The target was the S23 ribosomal protein from Mesotoga.

Target sequence: MSFGFKNLEVWKVSKSFAKDVYELTSSFTSDEKFGLVAQLRRAAISVMSNIAEGAGRKHKKEFDHFLYLARGSLNEALAQLEISFEFGYLNRDQLDLIEKKAESINRMLWKLSKSLEKSEDR

Starting minibinder sequence: MAISKEEFIRRLERLQEASSKGLGVDEEYHELVNALLKADPDLIDDFIEVLEKVEKHAYKNGEERLHQRARILIEIARRYKEAAEQ

Backbone model:
């Protein structure tokens, strides 16, 4: 029996990550060069929503597909955070802290996806 | 100012080698990010091609951190290319 996505540690950490992105981007100036605020916030929300959507799926292959999408969204967010740092919207300490959380999320997604790939009912 | 294809490959090989040895290489990774954002737009497709080879190799060998970093570098390169076309 599958329980709700709220019991997944990776979902809880992804929610915290999204909150961090919103907080960080609230201090970006309105003239930021690449539309970073909108793209970051969208990508961060997509991480948690893809995890939640996958956790509700009946088949493990479908769940794994949404984990793949979640990892993609996470990498998009990290790319924009690196760009934000390089153009001065974040300092090094801010970047290091949020990247560490993102690395933890990626590690959890990777392990979860690998556990589903070992399943015999794909 | 703009990194050559050969120098980008050398830096990427160093990152790949250090990652396989479990060494901390955050500075080299961030220098590659900076290099991509200053890259000659004509070379971006070449850089993406090399990064995709690293990404695939890291995936097959279970090198989770290198795999993620390669994918992030690919995303940065693609966004830079899109911005340069506008």
């Amino acid at each position: 029996m599958s329980f709700g996505f709220k019991n997944l540690e990776v979902w809880k950490v992804s929610k915290s990550f999204a909150k961090d992105v919103y907080e960080l981007t609230s201090s970006f100036t309105s003239d930021e060069k690449f539309g970073l605020v909108a793209q970051l916030r969208r990508a961060a929300i997509s991480v948690m929503s893809n995890i939640a959507e996958g956790a509700g799926r009946k088949h493990k292959k479908e769940f794994d597909h949404f984990l793949y999408l979640a990892r993609g969204s996470l990498n998009e967010a990290l790319a924009q955070l690196e760009i934000s740092f390089e153009f001065g919207y974040l300092n090094r300490d801010q970047l290091d802290l949020i990247e560490k959380k993102a690395e933890s999320i990626n590690r959890m997604l990777w392990k979860l996806s690998k556990s589903l790939e070992k399943s015999e009912d794909r | 100012m703009a990194i050559s294809k050969e120098e980008f490959i050398r830096r990427l090989e160093r990152l790949q080698e250090a990652s396989s040895k479990g060494l901390g290489v955050d500075e080299e990774y961030h220098e590659l990010v900076n290099a991509l954002l200053k890259a000659d737009p004509d070379l971006i497709d070449d850089f993406i091609e090399v990064l995709e080879k690293v990404e695939k190799h890291a995936y097959k060998n279970g090198e989770e951190r290198l795999h993620q970093r390669a994918r992030i570098l690919i995303e940065i390169a693609r966004r830079y290319k899109e911005a340069a076309e506008q």

All structures and binding effects described here were predicted by computation, and none was measured at the bench.

## Round 1: I72V

Ile72, on the binder's fourth helix, rested against target residues Asn75, Leu78 and Ala79. In the I72V mutant, predicted binding was enhanced, and this design became the current lead. Valine kept the same neighbours, while binder His30 gained a hydrogen bond to target Glu99 and binder Tyr59 reached target Lys114. The smaller side chain may have let the helices settle together more comfortably.

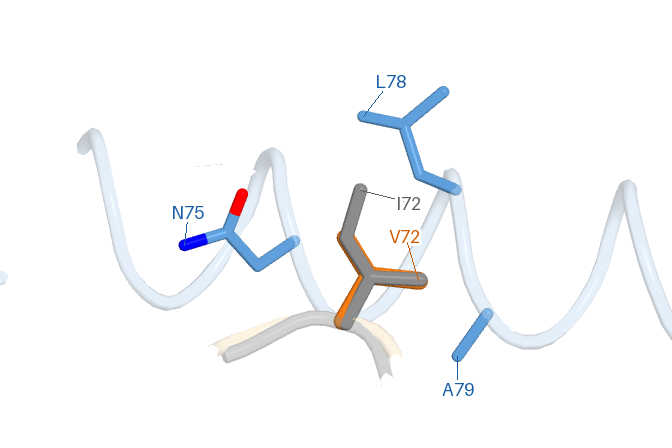
I72V beside Asn75, Leu78 and Ala79, with the old side chain in gray, the new one in orange and target residues in blue. Each close-up shows one of several predicted models, with close polar atoms joined by dashes; the text follows the consensus of the predictions, so the two can differ.

## Round 2: H30W/H67Y

Two binder histidines became larger aromatics. His30, on helix 2, had hydrogen-bonded to target Glu82, Arg92 and Glu99, and His67, on helix 4, had leaned on target Trp110. Predicted affinity worsened sharply, and the pair was dropped. The binder could no longer be placed reliably on the target, so there were no new contacts to interpret. Crowding was plausible, but neither change could be singled out.

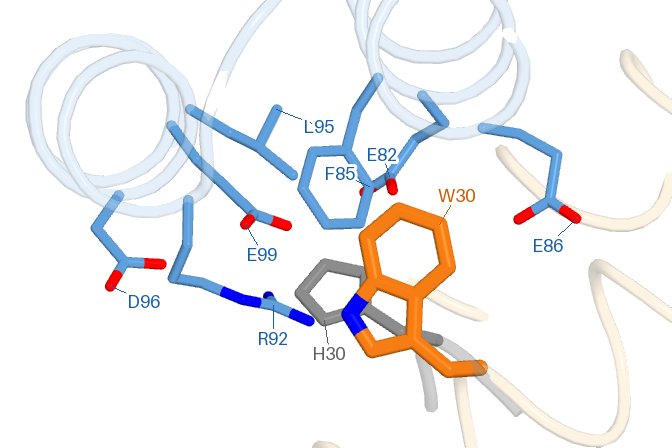
H30W among target residues including Glu82, Arg92 and Glu99.

## Round 3: R71S

Binder Arg71, on helix 4, only grazed target Tyr68, Gly72 and Asn75. With R71S applied, binding was expected to strengthen, and the change was kept. Serine sat against target Asn75, although binder Tyr59 let go of target Lys114. A long, flexible side chain with no firm partner had probably cost more than it contributed.

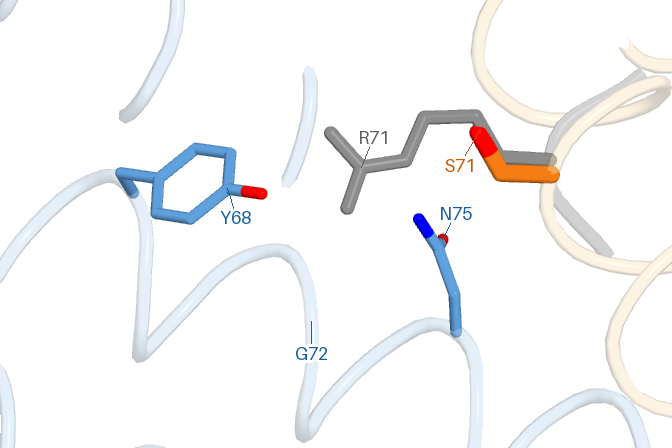
R71S with target Tyr68, Gly72 and Asn75.

## Round 4: G62D

Gly62, in the binder loop before helix 4, made only glancing contact with target Trp110. The G62D mutant showed enhanced binding in the model and became the current lead. Aspartate hydrogen-bonded to that tryptophan, binder Tyr59 bonded to target Glu117, and binder Glu64 settled against target Asn106. An acceptor for the indole NH likely steadied this end of the interface.

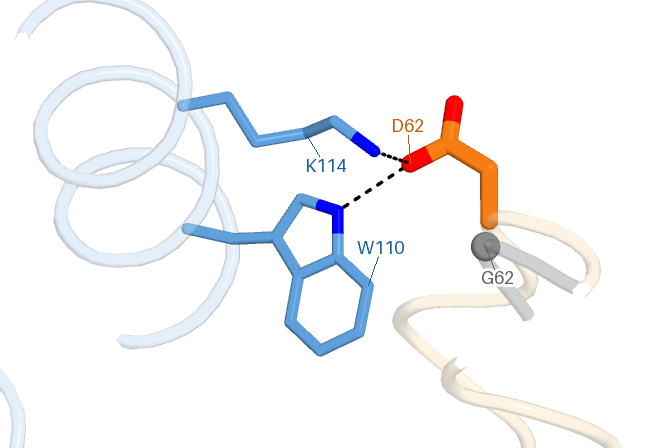
G62D with target Trp110 and Lys114.

## Round 5: D26K/N34K

Two lysines went onto binder helix 2, where Asp26 lay near the similarly charged target Glu103 and Asn34 hydrogen-bonded to target Glu86. Computed affinity improved, and both were carried forward. Binder Lys26 formed a salt bridge with target Asp96, while binder Lys34 lay against Glu86 without the old hydrogen bond. Positive charge presumably suited this acidic surface, though the gain could not be assigned to either lysine.

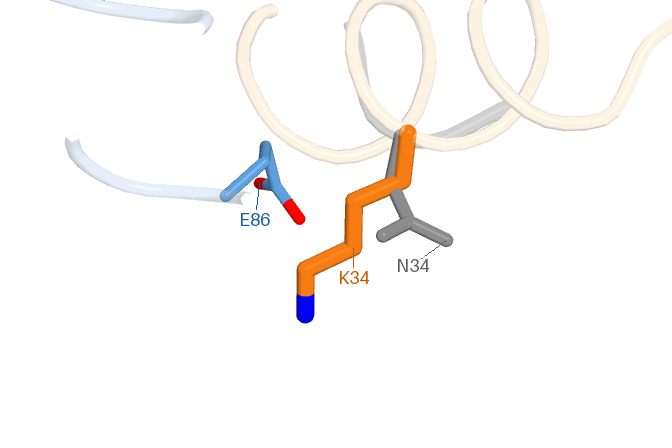
N34K beside target Glu86.

## Round 6: Y59N/H67I

This pair replaced two binder rings that touched target Trp110: His67, and Tyr59 on helix 3, which also bonded to target Glu117. With both applied, binding was predicted to weaken greatly, so the current lead stood. Ile67 still met the tryptophan, but Asn59 hardly reached it. Binder Asp62 lost its hydrogen bond there while gaining a salt bridge to target Lys114, and binder Glu64 left target Asn106. Stripping the rings from around Trp110 seemed to unsettle the whole patch.

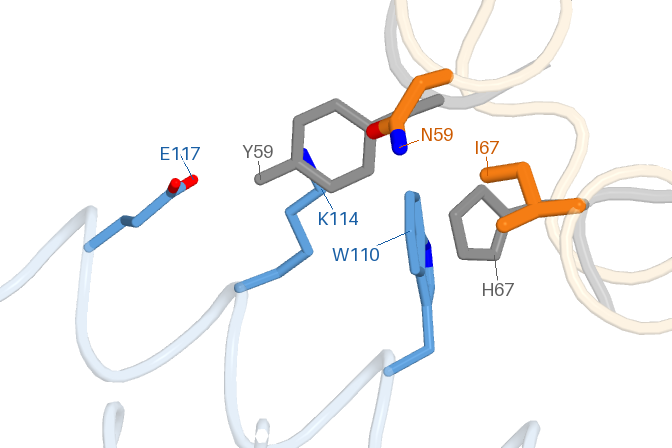
Y59N/H67I with target Trp110, Lys114 and Glu117.

## Round 7: R78K

Binder Arg78, on helix 4, had no lasting contact with the target. Predicted binding was essentially preserved in the R78K mutant, which was not adopted. Lysine found no partner either, and binder Glu75 slipped off target Ala79 at no evident cost. The position apparently lay outside the working interface.

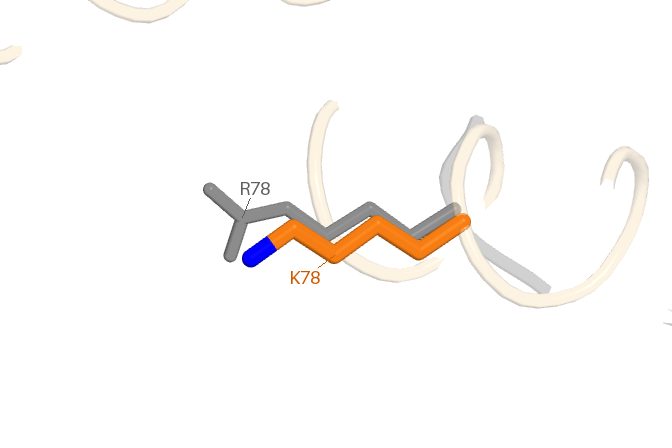
R78K, with no target residue near enough to draw.

## Round 8: R65H

Histidine replaced binder Arg65, which formed a salt bridge from helix 4 to target Glu103. Modelled affinity was roughly maintained, and the current lead stayed. Histidine hydrogen-bonded to the same glutamate and lay against it, which may have compensated for the lost ion pair.

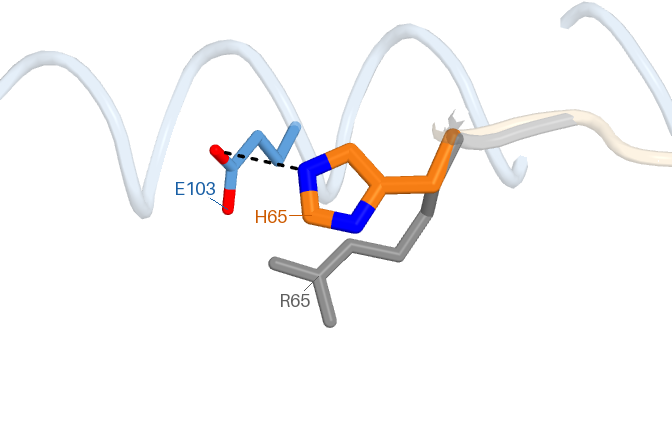
R65H beside target Glu103.

## Round 9: V72L

Binder Val72 nestled among target Asn75, Leu78 and Ala79. When it became leucine, binding was expected to weaken markedly, and valine was retained. Leucine lost touch with Ala79, binder Gln68 came off target Leu78, and binder Glu64 lost contacts with target Asn106 and the Arg107 backbone. Given that isoleucine had also trailed valine, the space was probably too tight for a larger residue.

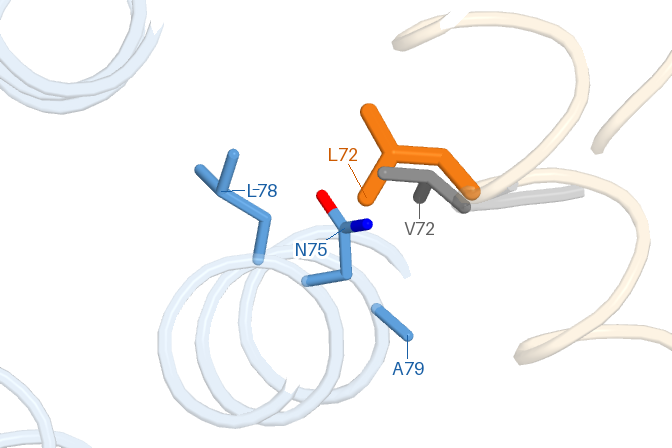
V72L with target Asn75, Leu78 and Ala79.

## Round 10: I76F

One turn further along, binder Ile76 sat on target Ala79 and Glu82. The I76F mutant had greatly diminished binding in the prediction and was discarded. Phenylalanine kept those neighbours and added target Ile83, but the salt bridge from binder Arg65 to target Glu103 disappeared. The bulky ring may have shifted helix 4, gaining a local contact at the expense of the overall fit.

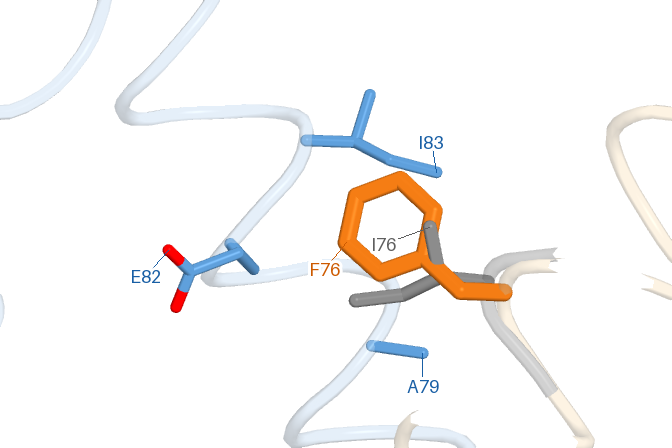
I76F with target Ala79, Glu82 and Ile83.

## Round 11: H30A

Binder His30, hydrogen-bonded to target Glu82, Arg92 and Glu99, was cut back to alanine. Predicted affinity held about level, and the current lead was unchanged. Alanine merely brushed Arg92. The histidine's bonds were apparently worth little overall, as often happens where water competes for polar groups.

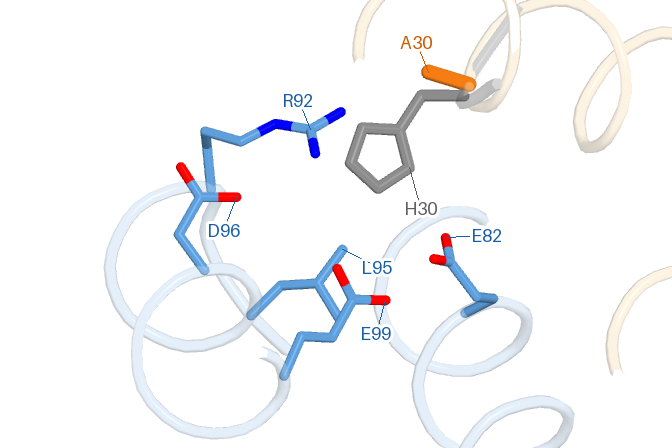
H30A among target residues including Glu82, Arg92 and Glu99.

## Round 12: K34R

Binder Lys34 lay along target Glu86. With K34R applied, binding was expected to persist much as before, and lysine stayed. Arginine made a salt bridge with Glu86 but also approached the positive charge of target Arg92, so attraction and repulsion may have cancelled.

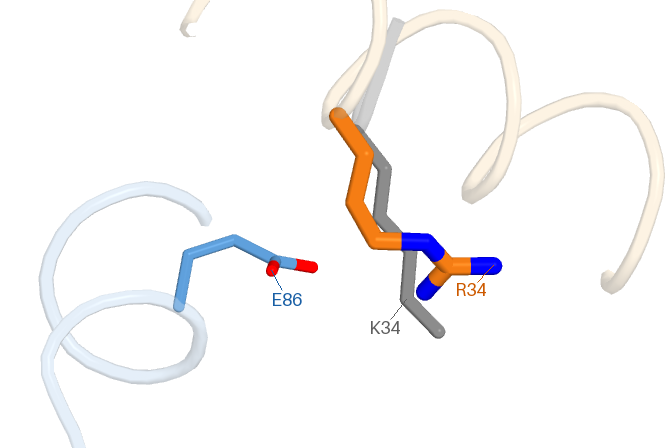
K34R beside target Glu86.

## Round 13: Y59F

This change removed the hydroxyl from binder Tyr59, which touched target Trp110 and bonded to target Glu117. The mutant broadly preserved computed binding and was not taken forward. Phenylalanine stayed on the tryptophan without the hydrogen bond, suggesting that the hydroxyl was dispensable. The ring might matter more, although it had been removed only alongside H67I.

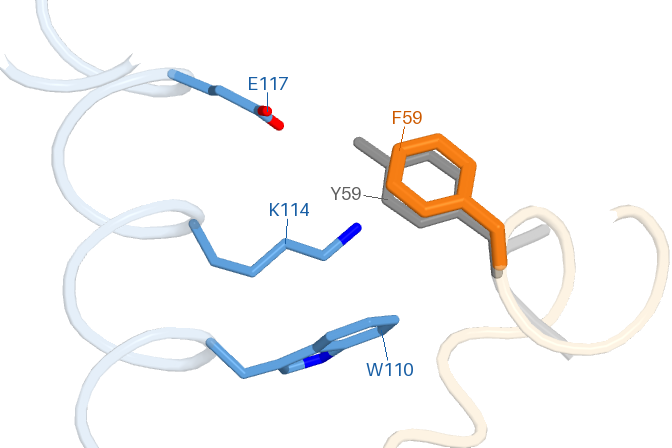
Y59F with target Trp110, Lys114 and Glu117.

## Round 14: Y80R

Arginine replaced binder Tyr80, a helix 4 residue with no consistent partner on the target. Affinity was about the same in the model, and tyrosine remained. Arginine did not engage the target either, so its charge was probably too remote to help.

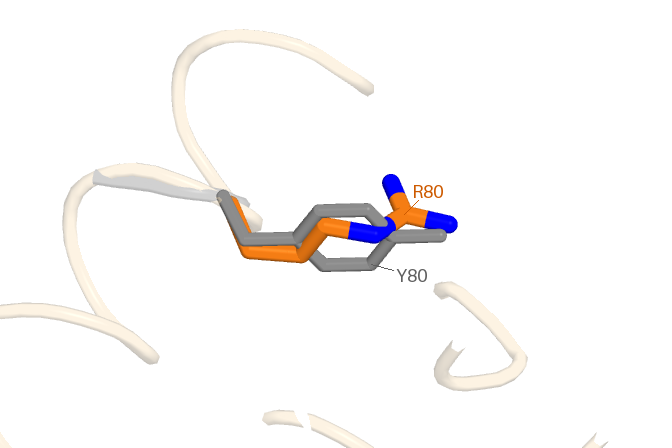
Y80R, with no target residue within drawing distance.

## Round 15: R79L

Binder Arg79, on helix 4, hydrogen-bonded to Gln39, paired with Glu76 and rested on Gln80 of the target. With leucine in its place, binding was predicted to weaken, and the change was rejected. Leucine touched target Gln80 and Ile83 but made no polar bonds, and binder Glu75 lost its contacts with target Glu76 and Ala79. Hydrophobic contact seemed a poor substitute for a charged tip here.

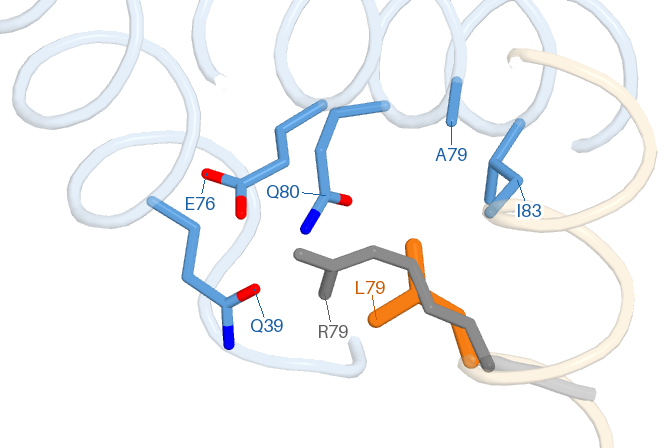
R79L with target Gln39, Glu76, Ala79, Gln80 and Ile83.

## Round 16: Q68Y

Binder Gln68, also on helix 4, bonded to target Asn75 and lay against target Leu78 and Asn106. Modelled binding was diminished in the Q68Y mutant, so glutamine was kept. Tyrosine held Leu78 and Asn106 and reached target Glu103, but gave up the Asn75 bond, while binder Glu64 no longer pressed against Asn106. Both the missing bond and the added bulk could have contributed.

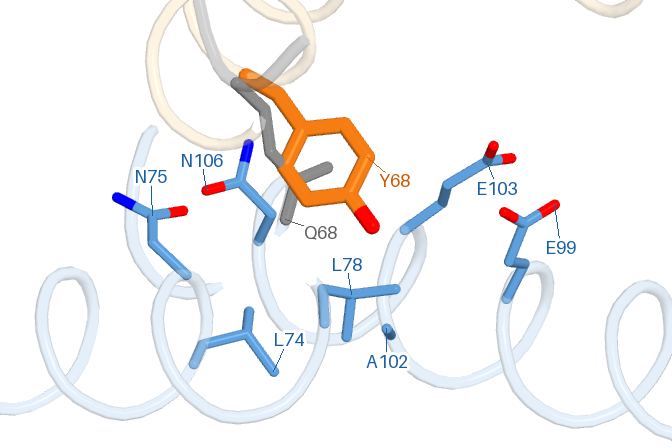
Q68Y among target residues including Asn75, Leu78, Glu103 and Asn106.

## Round 17: D62V

Valine replaced Asp62, the binder loop residue hydrogen-bonded to target Trp110. Computed affinity worsened, and aspartate stayed. Valine touched the indole but could not bond to it. Binder Tyr59 lost its bond to target Glu117, and binder Glu64 exchanged its earlier contacts with target Asn106 for a backbone hydrogen bond. This largely reversed the gains of round 4, supporting a role for an acceptor in the loop.

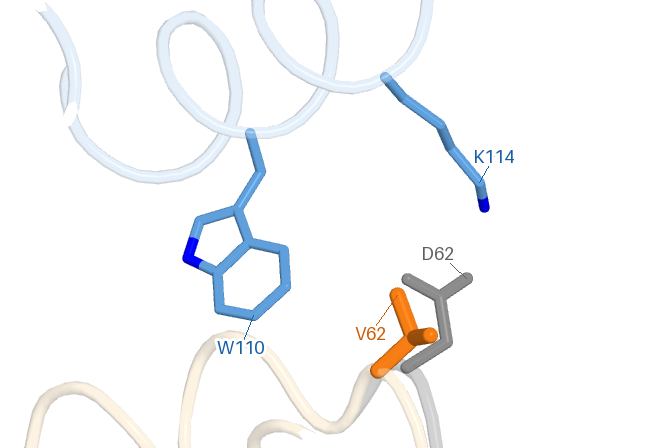
D62V with target Trp110 and Lys114.

## Round 18: V72S

Binder Val72, seated against target Asn75, Leu78 and Ala79, was now made smaller and polar. With V72S applied, binding was expected to weaken severely, and the current lead stood. Serine scarcely reached those residues, binder Glu64 lost its bond to the target Arg107 backbone, and binder Arg65 lost its bridge to target Glu103. Serine probably underfilled the space that leucine had crowded.

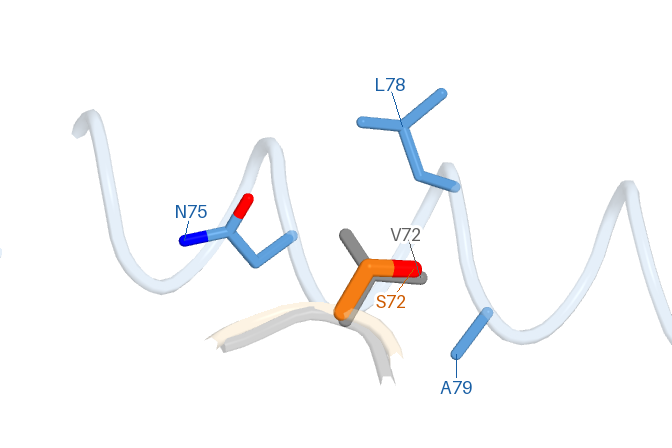
V72S with target Asn75, Leu78 and Ala79.

## Round 19: H30R/R79K

This pair altered binder His30, bonded to target Glu82, Arg92 and Glu99, and binder Arg79, which engaged target Gln39, Glu76 and Gln80. Predicted affinity was more or less maintained, and neither change was kept. Arg30 formed salt bridges with target Asp96 and Glu99 and touched Leu95, but sat near the positive Arg92. Lys79 kept target Glu76 and Gln80, added Ile83 and lost Gln39. A positive charge at binder position 79 may have sufficed, though the two changes could also have offset each other.

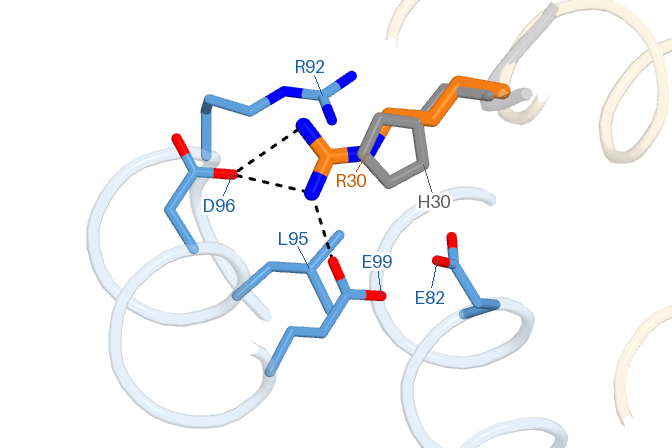
H30R with target Glu82, Arg92, Leu95, Asp96 and Glu99.

## The best design and what the target wants

The best design was the lead from round 5, D26K/N34K/G62D/R71S/I72V. It was predicted to bind far better than the start, with a confidently modelled interface.

Final sequence: MAISKEEFIRRLERLQEASSKGLGVKEEYHELVKALLKADPDLIDDFIEVLEKVEKHAYKNDEERLHQRASVLIEIARRYKEAAEQ

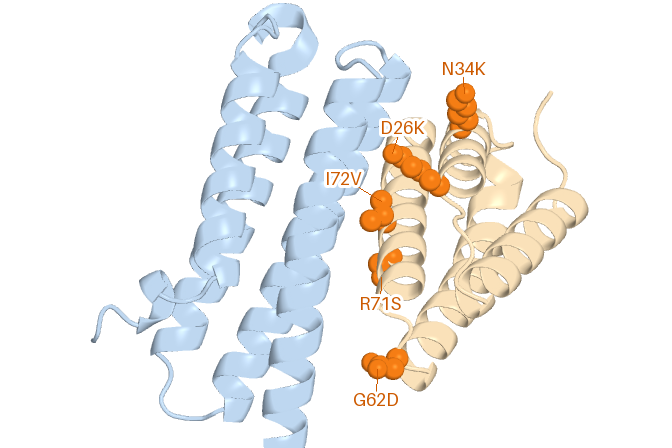
The whole final complex, with the target in pale blue, the binder in pale orange and side chains that differ from the start as orange spheres.

The predictions favored a close fit of binder helix 4 against the target surface around Asn75, Leu78 and Ala79. Binder position 72 needed a small hydrophobic residue: valine beat isoleucine and far outperformed leucine and serine. Nearby, the binder did better with serine than arginine at 71, glutamine than tyrosine at 68, and isoleucine than phenylalanine at 76. Position 79 appeared to need a positive side chain able to reach target Glu76.

Around target Trp110, the models favored aspartate as a hydrogen-bond acceptor at binder position 62, together with tyrosine or phenylalanine at 59 and histidine at 67. On helix 2, they favored the lysine pair at 26 and 34, facing target Asp96 and Glu86. Binder positions 30, 65, 78 and 80 tolerated the single changes tried, without gain.

The changes to avoid, by these predictions, were extra bulk at binder positions 68, 72 and 76, a small polar residue at 72, and hydrophobic replacements at 62 and 79. Enlarging both histidines at 30 and 67, or removing both rings at 59 and 67, was also heavily disfavored.